A nanobody against a putative pterin-4-alpha-carbinolamine dehydratase

The nanobody covered a face of the putative pterin-4-alpha-carbinolamine dehydratase built mainly from strands. Aromatic side chains lay there among acidic and basic ones, with an acidic loop and a helix-borne histidine nearby.

Target sequence: MRPEKLDAAAIAEHLHKMEGWVLAEDGGSIWKTFRFKTFAEAFTFMTQCAFAAEKLNHHPEWFNVYNKVDVTLSTHDADGLTELDFKLAAKMDQAAEGRMPDHM

Starting nanobody: QLQLVESGGGLVQPGGSLRLSCEASGFPVSNLPMYWYRQAPGKQRELVAFISIAGYTRYADSVKGRFTISRDNAKNTVYLQMNSLRPEDTAIYYCAKRDLDSDEPSLYWGKGTPVTVSS

The two are predicted to dock like this:
Amino acid sequence: MRPEKLDAAAIAEHLHKMEGWVLAEDGGSIWKTFRFKTFAEAFTFMTQCAFAAEKLNHHPEWFNVYNKVDVTLSTHDADGLTELDFKLAAKMDQAAEGRMPDHM
Amino acid sequence: QLQLVESGGGLVQPGGSLRLSCEASGFPVSNLPMYWYRQAPGKQRELVAFISIAGYTRYADSVKGRFTISRDNAKNTVYLQMNSLRPEDTAIYYCAKRDLDSDEPSLYWGKGTPVTVSS
Repeated sequence: MRPEKLDAAAIAEHLHKMEGWVLAEDGGSIWKTFRFKTFAEAFTFMTQCAFAAEKLNHHPEWFNVYNKVDVTLSTHDADGLTELDFKLAAKMDQAAEGRMPDHM
Repeated sequence: QLQLVESGGGLVQPGGSLRLSCEASGFPVSNLPMYWYRQAPGKQRELVAFISIAGYTRYADSVKGRFTISRDNAKNTVYLQMNSLRPEDTAIYYCAKRDLDSDEPSLYWGKGTPVTVSS
């Protein structure tokens, strides 16, 4: 099944169900910075995300420094966002669950 | 520590060209998406150009075909080549990156470089 570029209404619907993901002003990508207690937790998160990305055949552009992972999702072949971006975003949120720092 | 310093702004006639530079300190410009924004008098800051980690670029509709974002990793610098400038391009131009230390999604901004396009 070929991924189809989502329109603004579909993007808004997906983002409504999610927390902390930011839509780029041109509508072409979403991004989120994940923060963890330790480098080991950040790397474990990335490892889980890597398995999810490989299974979806859809991969993030991301950067890790110590306990932080900055993530950008986009579908370059569609010149925008597709269902795959939001599927991967959901998997990343799931992988981060229970690993993020105590903000108190 | 972390610093973004823009330069290259100035006064230019309509149809002219300028190249803005953003020299970064404290992080490699290749490791994060980088942004150019602008703010015209009395208006909100608006996205002008974006370059991803992989080098994929995107532009505001108002500047497509006239502006080009690029980076030179050896100089740790991001550029905005501005061609065919128009009076409506008059603004303060800001280099930006994502603020990894903020609890809320936000950008870290440079100090800005003013550009005036006037006959």

Structures and effects alike came from computation, not experiment. Residues are numbered sequentially along each chain, without an antibody numbering scheme. Each candidate was made from, and compared with, the best design so far, called the reference. All replacements were in the binder.

1. The modeled complex suggested that Y56L loosened binding relative to the starting design. In CDR2, Y56 had rested against the target's H76, whereas the leucine candidate could not be placed reliably. A flat aromatic ring probably suited the histidine better than a shorter, branched side chain, and tyrosine was retained.

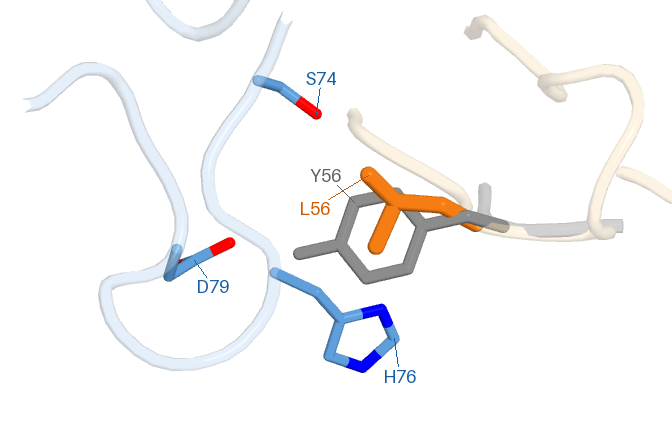
Y56L is shown with the old side chain in gray, the new one in orange, and target residues S74, H76 and D79 in blue. The close-ups each come from a single predicted structure, whose polar contacts are dashed; the text counts only contacts that most of the models share.

2. In the model, P105I rendered the binder far less sticky toward the target. This CDR3 proline had lain against the target's V22 and W31, and without it no dependable binding geometry emerged. Since isoleucine is also nonpolar, the loss may have reflected proline's compact shape or its restraint of the backbone. Proline stayed.

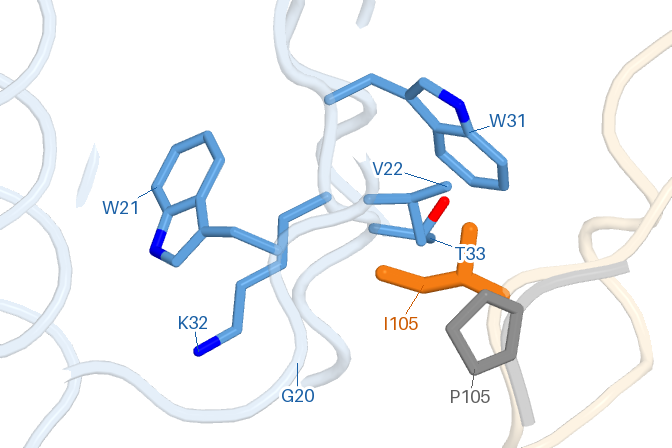
P105I is laid onto the earlier design's pose, near target residues V22, W31 and T33.

3. R58K, compared with the reference, was predicted to reduce affinity sharply. R58 in CDR2 had formed a salt bridge with the target's D26 and leaned against both D26 and G28 in the acidic loop. The lysine candidate had no well-defined placement and was dropped. Positive charge alone seemed insufficient, perhaps because lysine lacks arginine's broad, flat hydrogen-bonding group.

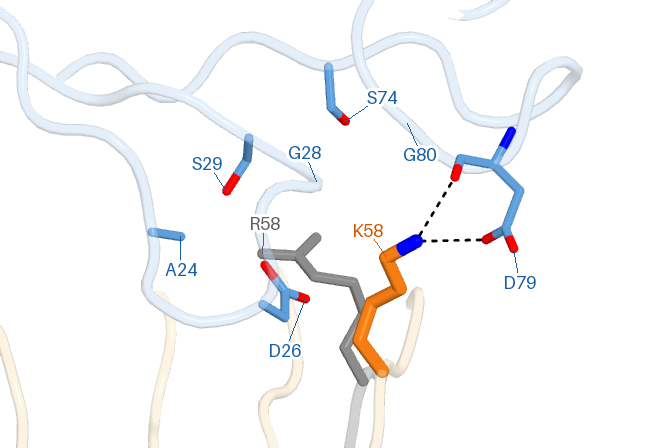
R58K is shown with target residues including D26, G28 and S29.

4. With Y35L, the binder was computed to bind about as well as before. Y35 in CDR1 had only grazed the target's W31, and leucine made no persistent contact. The binder's framework residue Y37 gained a hydrogen bond to the target's E25, but without net benefit, so the reference stood.

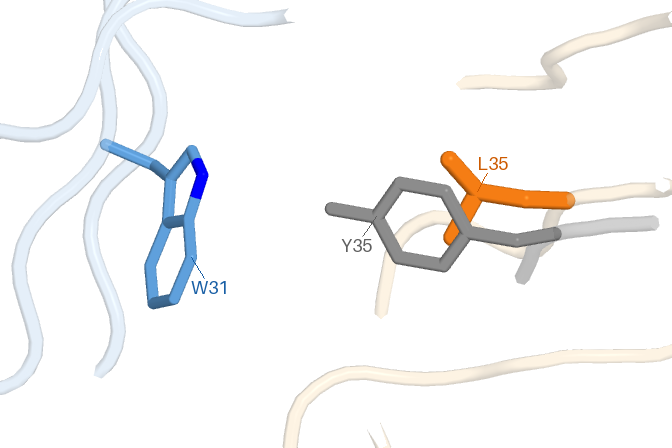
Y35L is shown beside the target's W31.

5. Given E104D, the binder was expected to bind much worse. E104 in CDR3 had no lasting contact with the target, yet shortening it by a methylene group left the binding geometry uncertain. The contacts did not explain this result, although an effect on loop conformation was possible. Glutamate was kept.

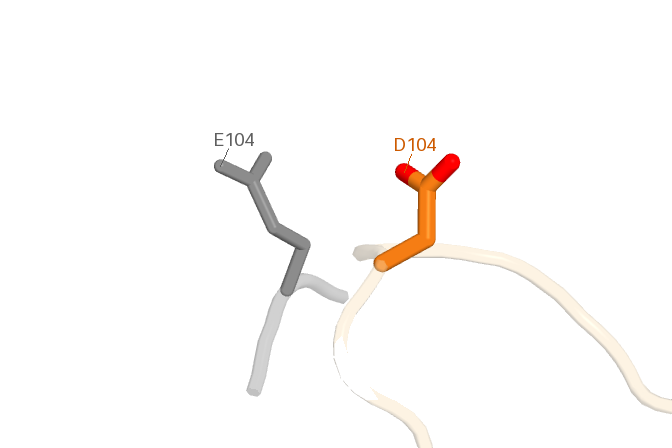
E104D is laid onto the earlier design's pose, with no target residue close enough to be drawn.

6. For the A54S candidate, the predicted interaction with the target benefited. A54 in CDR2 had touched the target's E61 and made a backbone hydrogen bond with it. Serine preserved that bond and added one through its side chain. A small hydroxyl donor plausibly suited this acidic neighbor better than a methyl group did. This candidate became the reference.

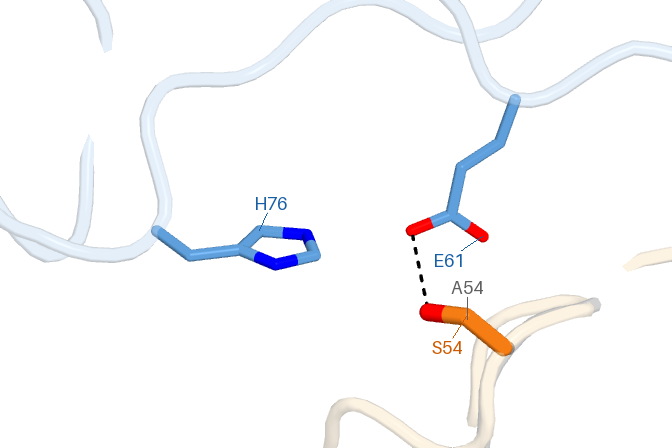
A54S is shown with the target's E61 and H76.

7. Modeling suggested that Y35L and Y56E together greatly loosened binding. In the reference, Y35 skimmed the target's W31, while Y56 lay against the target's H76 and hydrogen-bonded to its D79. The candidate found no reliable orientation and was discarded. Because Y35L alone had been roughly neutral earlier, suspicion fell on Y56E, which removed the ring and would have brought negative charge near that aspartate.

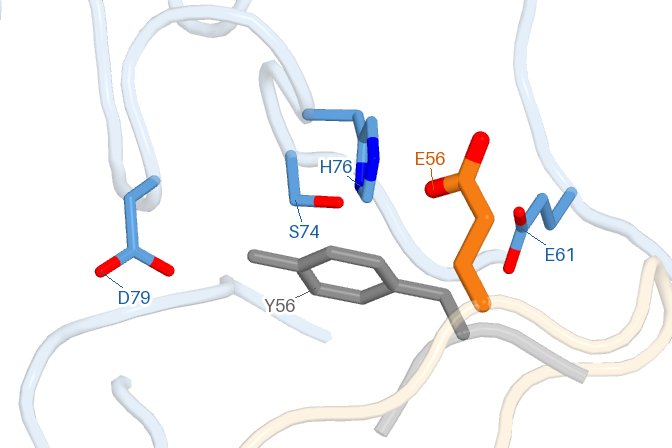
Y56E is shown with the target's E61, S74, H76 and D79.

8. R98H rendered the modeled binder far stickier toward the target. R98 in CDR3 had lain on the target's W31, with a salt bridge to its D70 and a hydrogen bond to its T72. Histidine fitted against both W31 and D70 and hydrogen-bonded to the latter. The binder's P33 now met the target's T72, while its R58 and P105 lost packing against the target's D26 and W31, respectively. The compact ring may have allowed a closer fit to the strands, outweighing the lost salt bridge. R98H joined A54S in the reference.

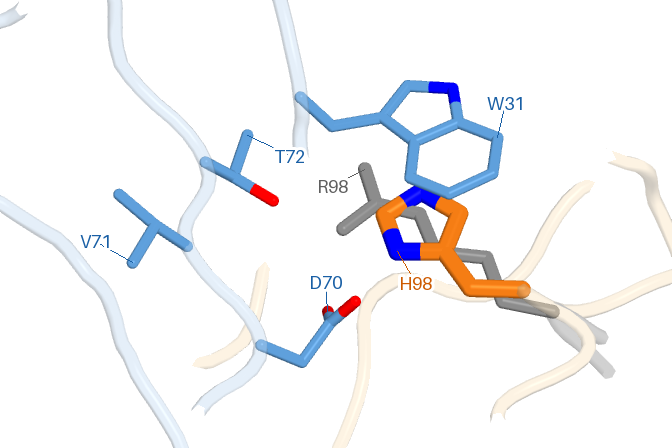
R98H is shown with the target's W31, D70, V71 and T72.

9. P105L was predicted to reduce affinity severely compared with the reference. Proline still touched the target's V22, whereas the leucine candidate could not be positioned with confidence and was set aside. Both leucine and isoleucine had now fared badly here, strengthening the inference that CDR3 depended on proline's geometry more than on nonpolar bulk.

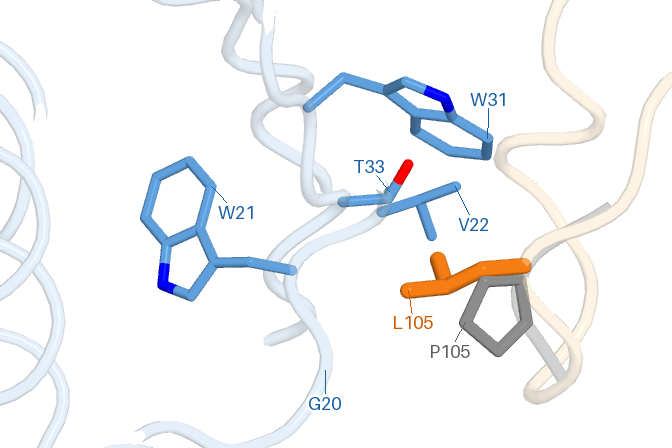
P105L is laid onto the earlier design's pose, near target residues V22, W31 and T33.

10. Together, P28T and N31Y made the binder bind better, according to the calculation. In CDR1, neither proline nor threonine at position 28 had a steady target partner, while tyrosine at 31 lay against the target's F63, as asparagine had. A larger, less polar surface against that phenyl ring was a plausible explanation, but neither replacement was tested alone. Both were carried forward.

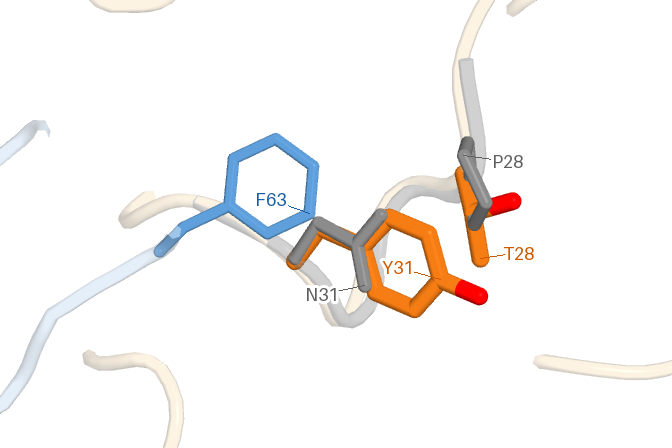
N31Y and P28T are shown with the target's F63.

11. Given the reversion H98R, the binder was expected to bind worse. Arginine recovered its salt bridge to the target's D70 and hydrogen bond to its T72, and the binder's R58 and P105 regained their former packing. However, the binder's P33 lost its contact with the target's T72. The fit permitted by histidine again seemed worth more than the restored interactions, and H98 remained.

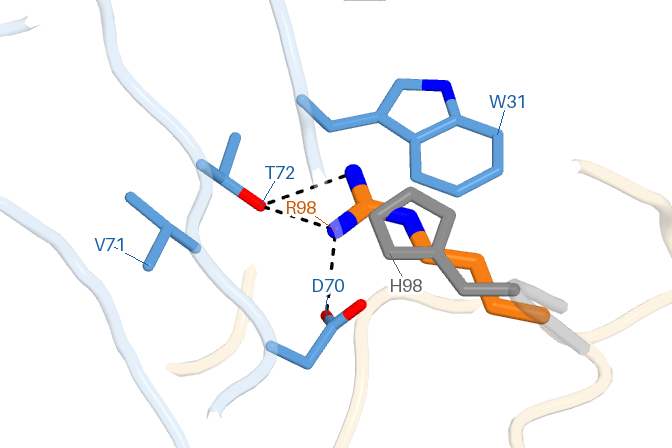
H98R is shown with the target's W31, D70, V71 and T72.

12. With H98L and L107T, the predicted interaction suffered heavily, and no trustworthy arrangement of the complex emerged. H98 had engaged the target's W31 and D70, while L107, also in CDR3, had only brushed that tryptophan. Leucine could not have supplied histidine's hydrogen bond to the aspartate, but the share of the loss due to each replacement was unresolved. Neither was kept.

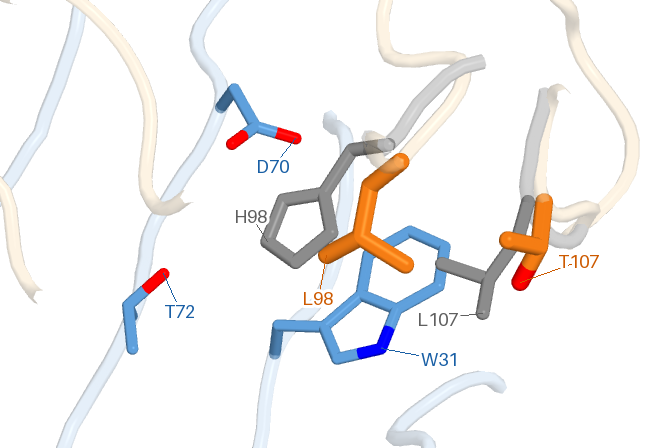
H98L and L107T are laid onto the earlier design's pose, with the target's W31, D70 and T72.

13. The modeled complex suggested that Y31L left binding essentially unchanged. Leucine settled against the target's F63 in place of tyrosine, implying that this contact required neither an aromatic ring nor a hydroxyl group. The reference kept tyrosine.

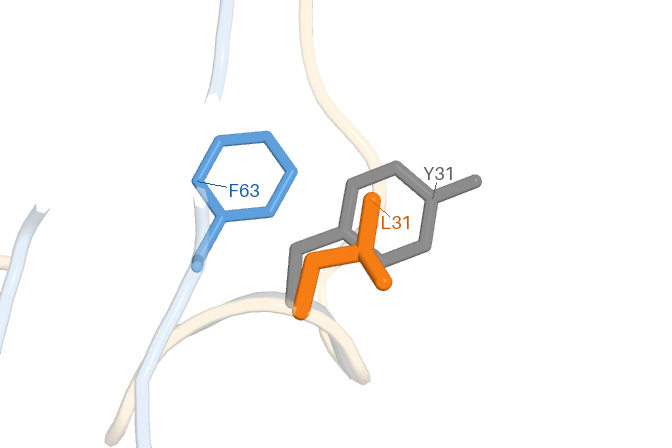
Y31L is shown beside the target's F63.

14. In the prediction, Y31W rendered the binder about as sticky as the reference. Tryptophan also met the target's F63, but its larger ring system brought no evident gain and was not adopted. The position appeared to accept hydrophobic side chains of quite different shapes.

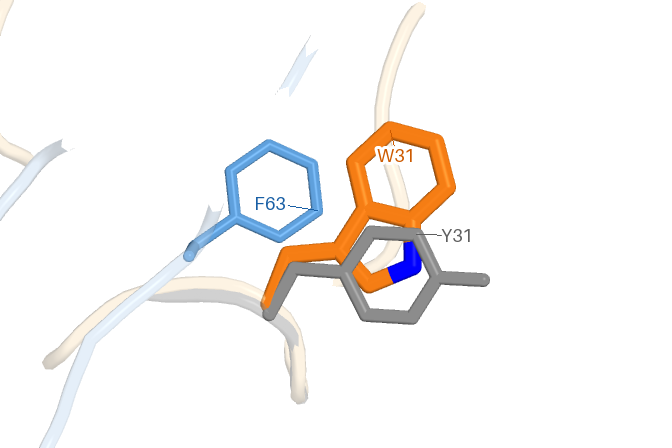
Y31W is shown beside the target's F63.

15. Y56R, compared with the reference, was predicted to reduce affinity. Arginine stayed against the target's H76 and formed a hydrogen bond to it, but tyrosine's bond to the target's D79 was lost, with no salt bridge in its place. Tyrosine was retained. Unlike leucine, glutamate or arginine, it offered a rigid ring tipped with a hydroxyl, which probably let it serve both partners.

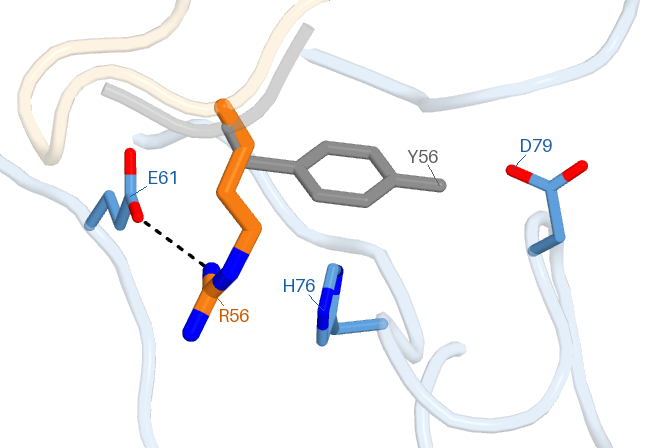
Y56R is shown with the target's E61, H76 and D79.

16. The combination of L32I and D101S was computed to make the binder bind worse. L32 in CDR1 had nestled against the target's F63 and D70, whereas isoleucine scarcely reached D70. In CDR3, serine gave up the salt bridge from D101 to the target's K68 and only grazed the target's R35 and K68. New packing of the binder's L100 and P105 against the target's T33 and W31, respectively, did not compensate. Either replacement could have been responsible, and both were rejected.

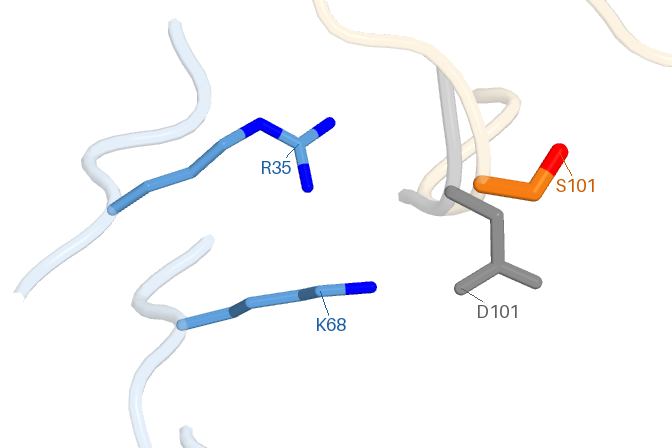
D101S is shown with the target's R35 and K68.

17. When S54A and H98R were combined, the modeled interaction suffered greatly. Alanine kept the backbone hydrogen bond to the target's E61 but lost the side-chain one. Arginine resumed its earlier contacts and the binder's P105 again met the target's W31, while the binder's P33 parted from the target's T72. The loss exceeded that from H98R alone, supporting a separate contribution from S54. The reference was unchanged.

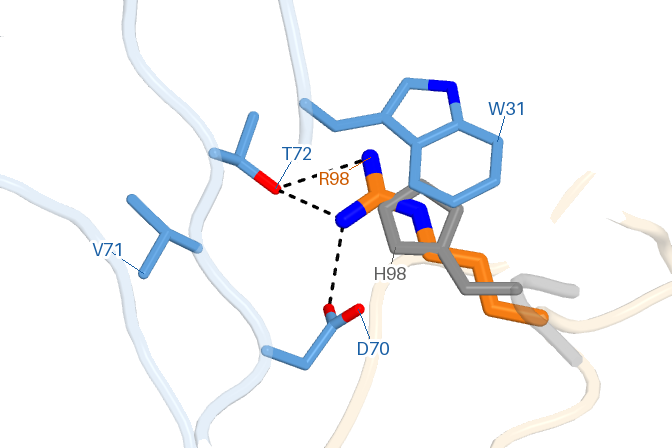
H98R is shown among target residues W31, D70, V71 and T72.

The best design overall was candidate 10, carrying P28T, N31Y, A54S and R98H. It had a confidently modeled interface and was predicted to bind far better than the starting nanobody.

Final sequence: QLQLVESGGGLVQPGGSLRLSCEASGFTVSYLPMYWYRQAPGKQRELVAFISISGYTRYADSVKGRFTISRDNAKNTVYLQMNSLRPEDTAIYYCAKHDLDSDEPSLYWGKGTPVTVSS

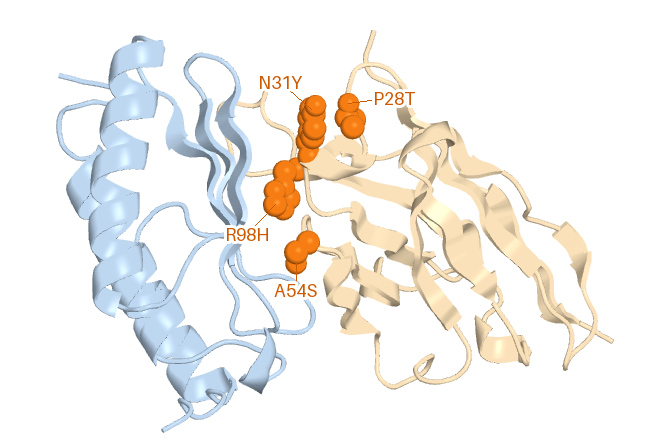
The whole final complex is shown with the target in pale blue, the binder in pale orange, and the side chains changed by P28T, N31Y, A54S and R98H as orange spheres.

Against the target's strands, the predictions favored compact hydrogen-bonding side chains: histidine at binder position 98 for the target's W31 and D70, and serine at 54 for its E61. They also favored tyrosine at 56 for the target's H76 and D79, arginine at 58 for its acidic loop, and proline at 105 beside its V22. Tyrosine, leucine and tryptophan at binder position 31 served about equally against the target's F63. The binder's L32, on that same phenylalanine, and D101, paired with the target's K68, appeared worth preserving, though they were only tested together.

The predictions disfavored returning to arginine at binder position 98 for its salt bridge, giving up the tyrosine at 56, and putting branched aliphatic residues at 105. They also counseled against assuming that a replacement was safe because it conserved charge, since R58K and E104D both carried large predicted losses.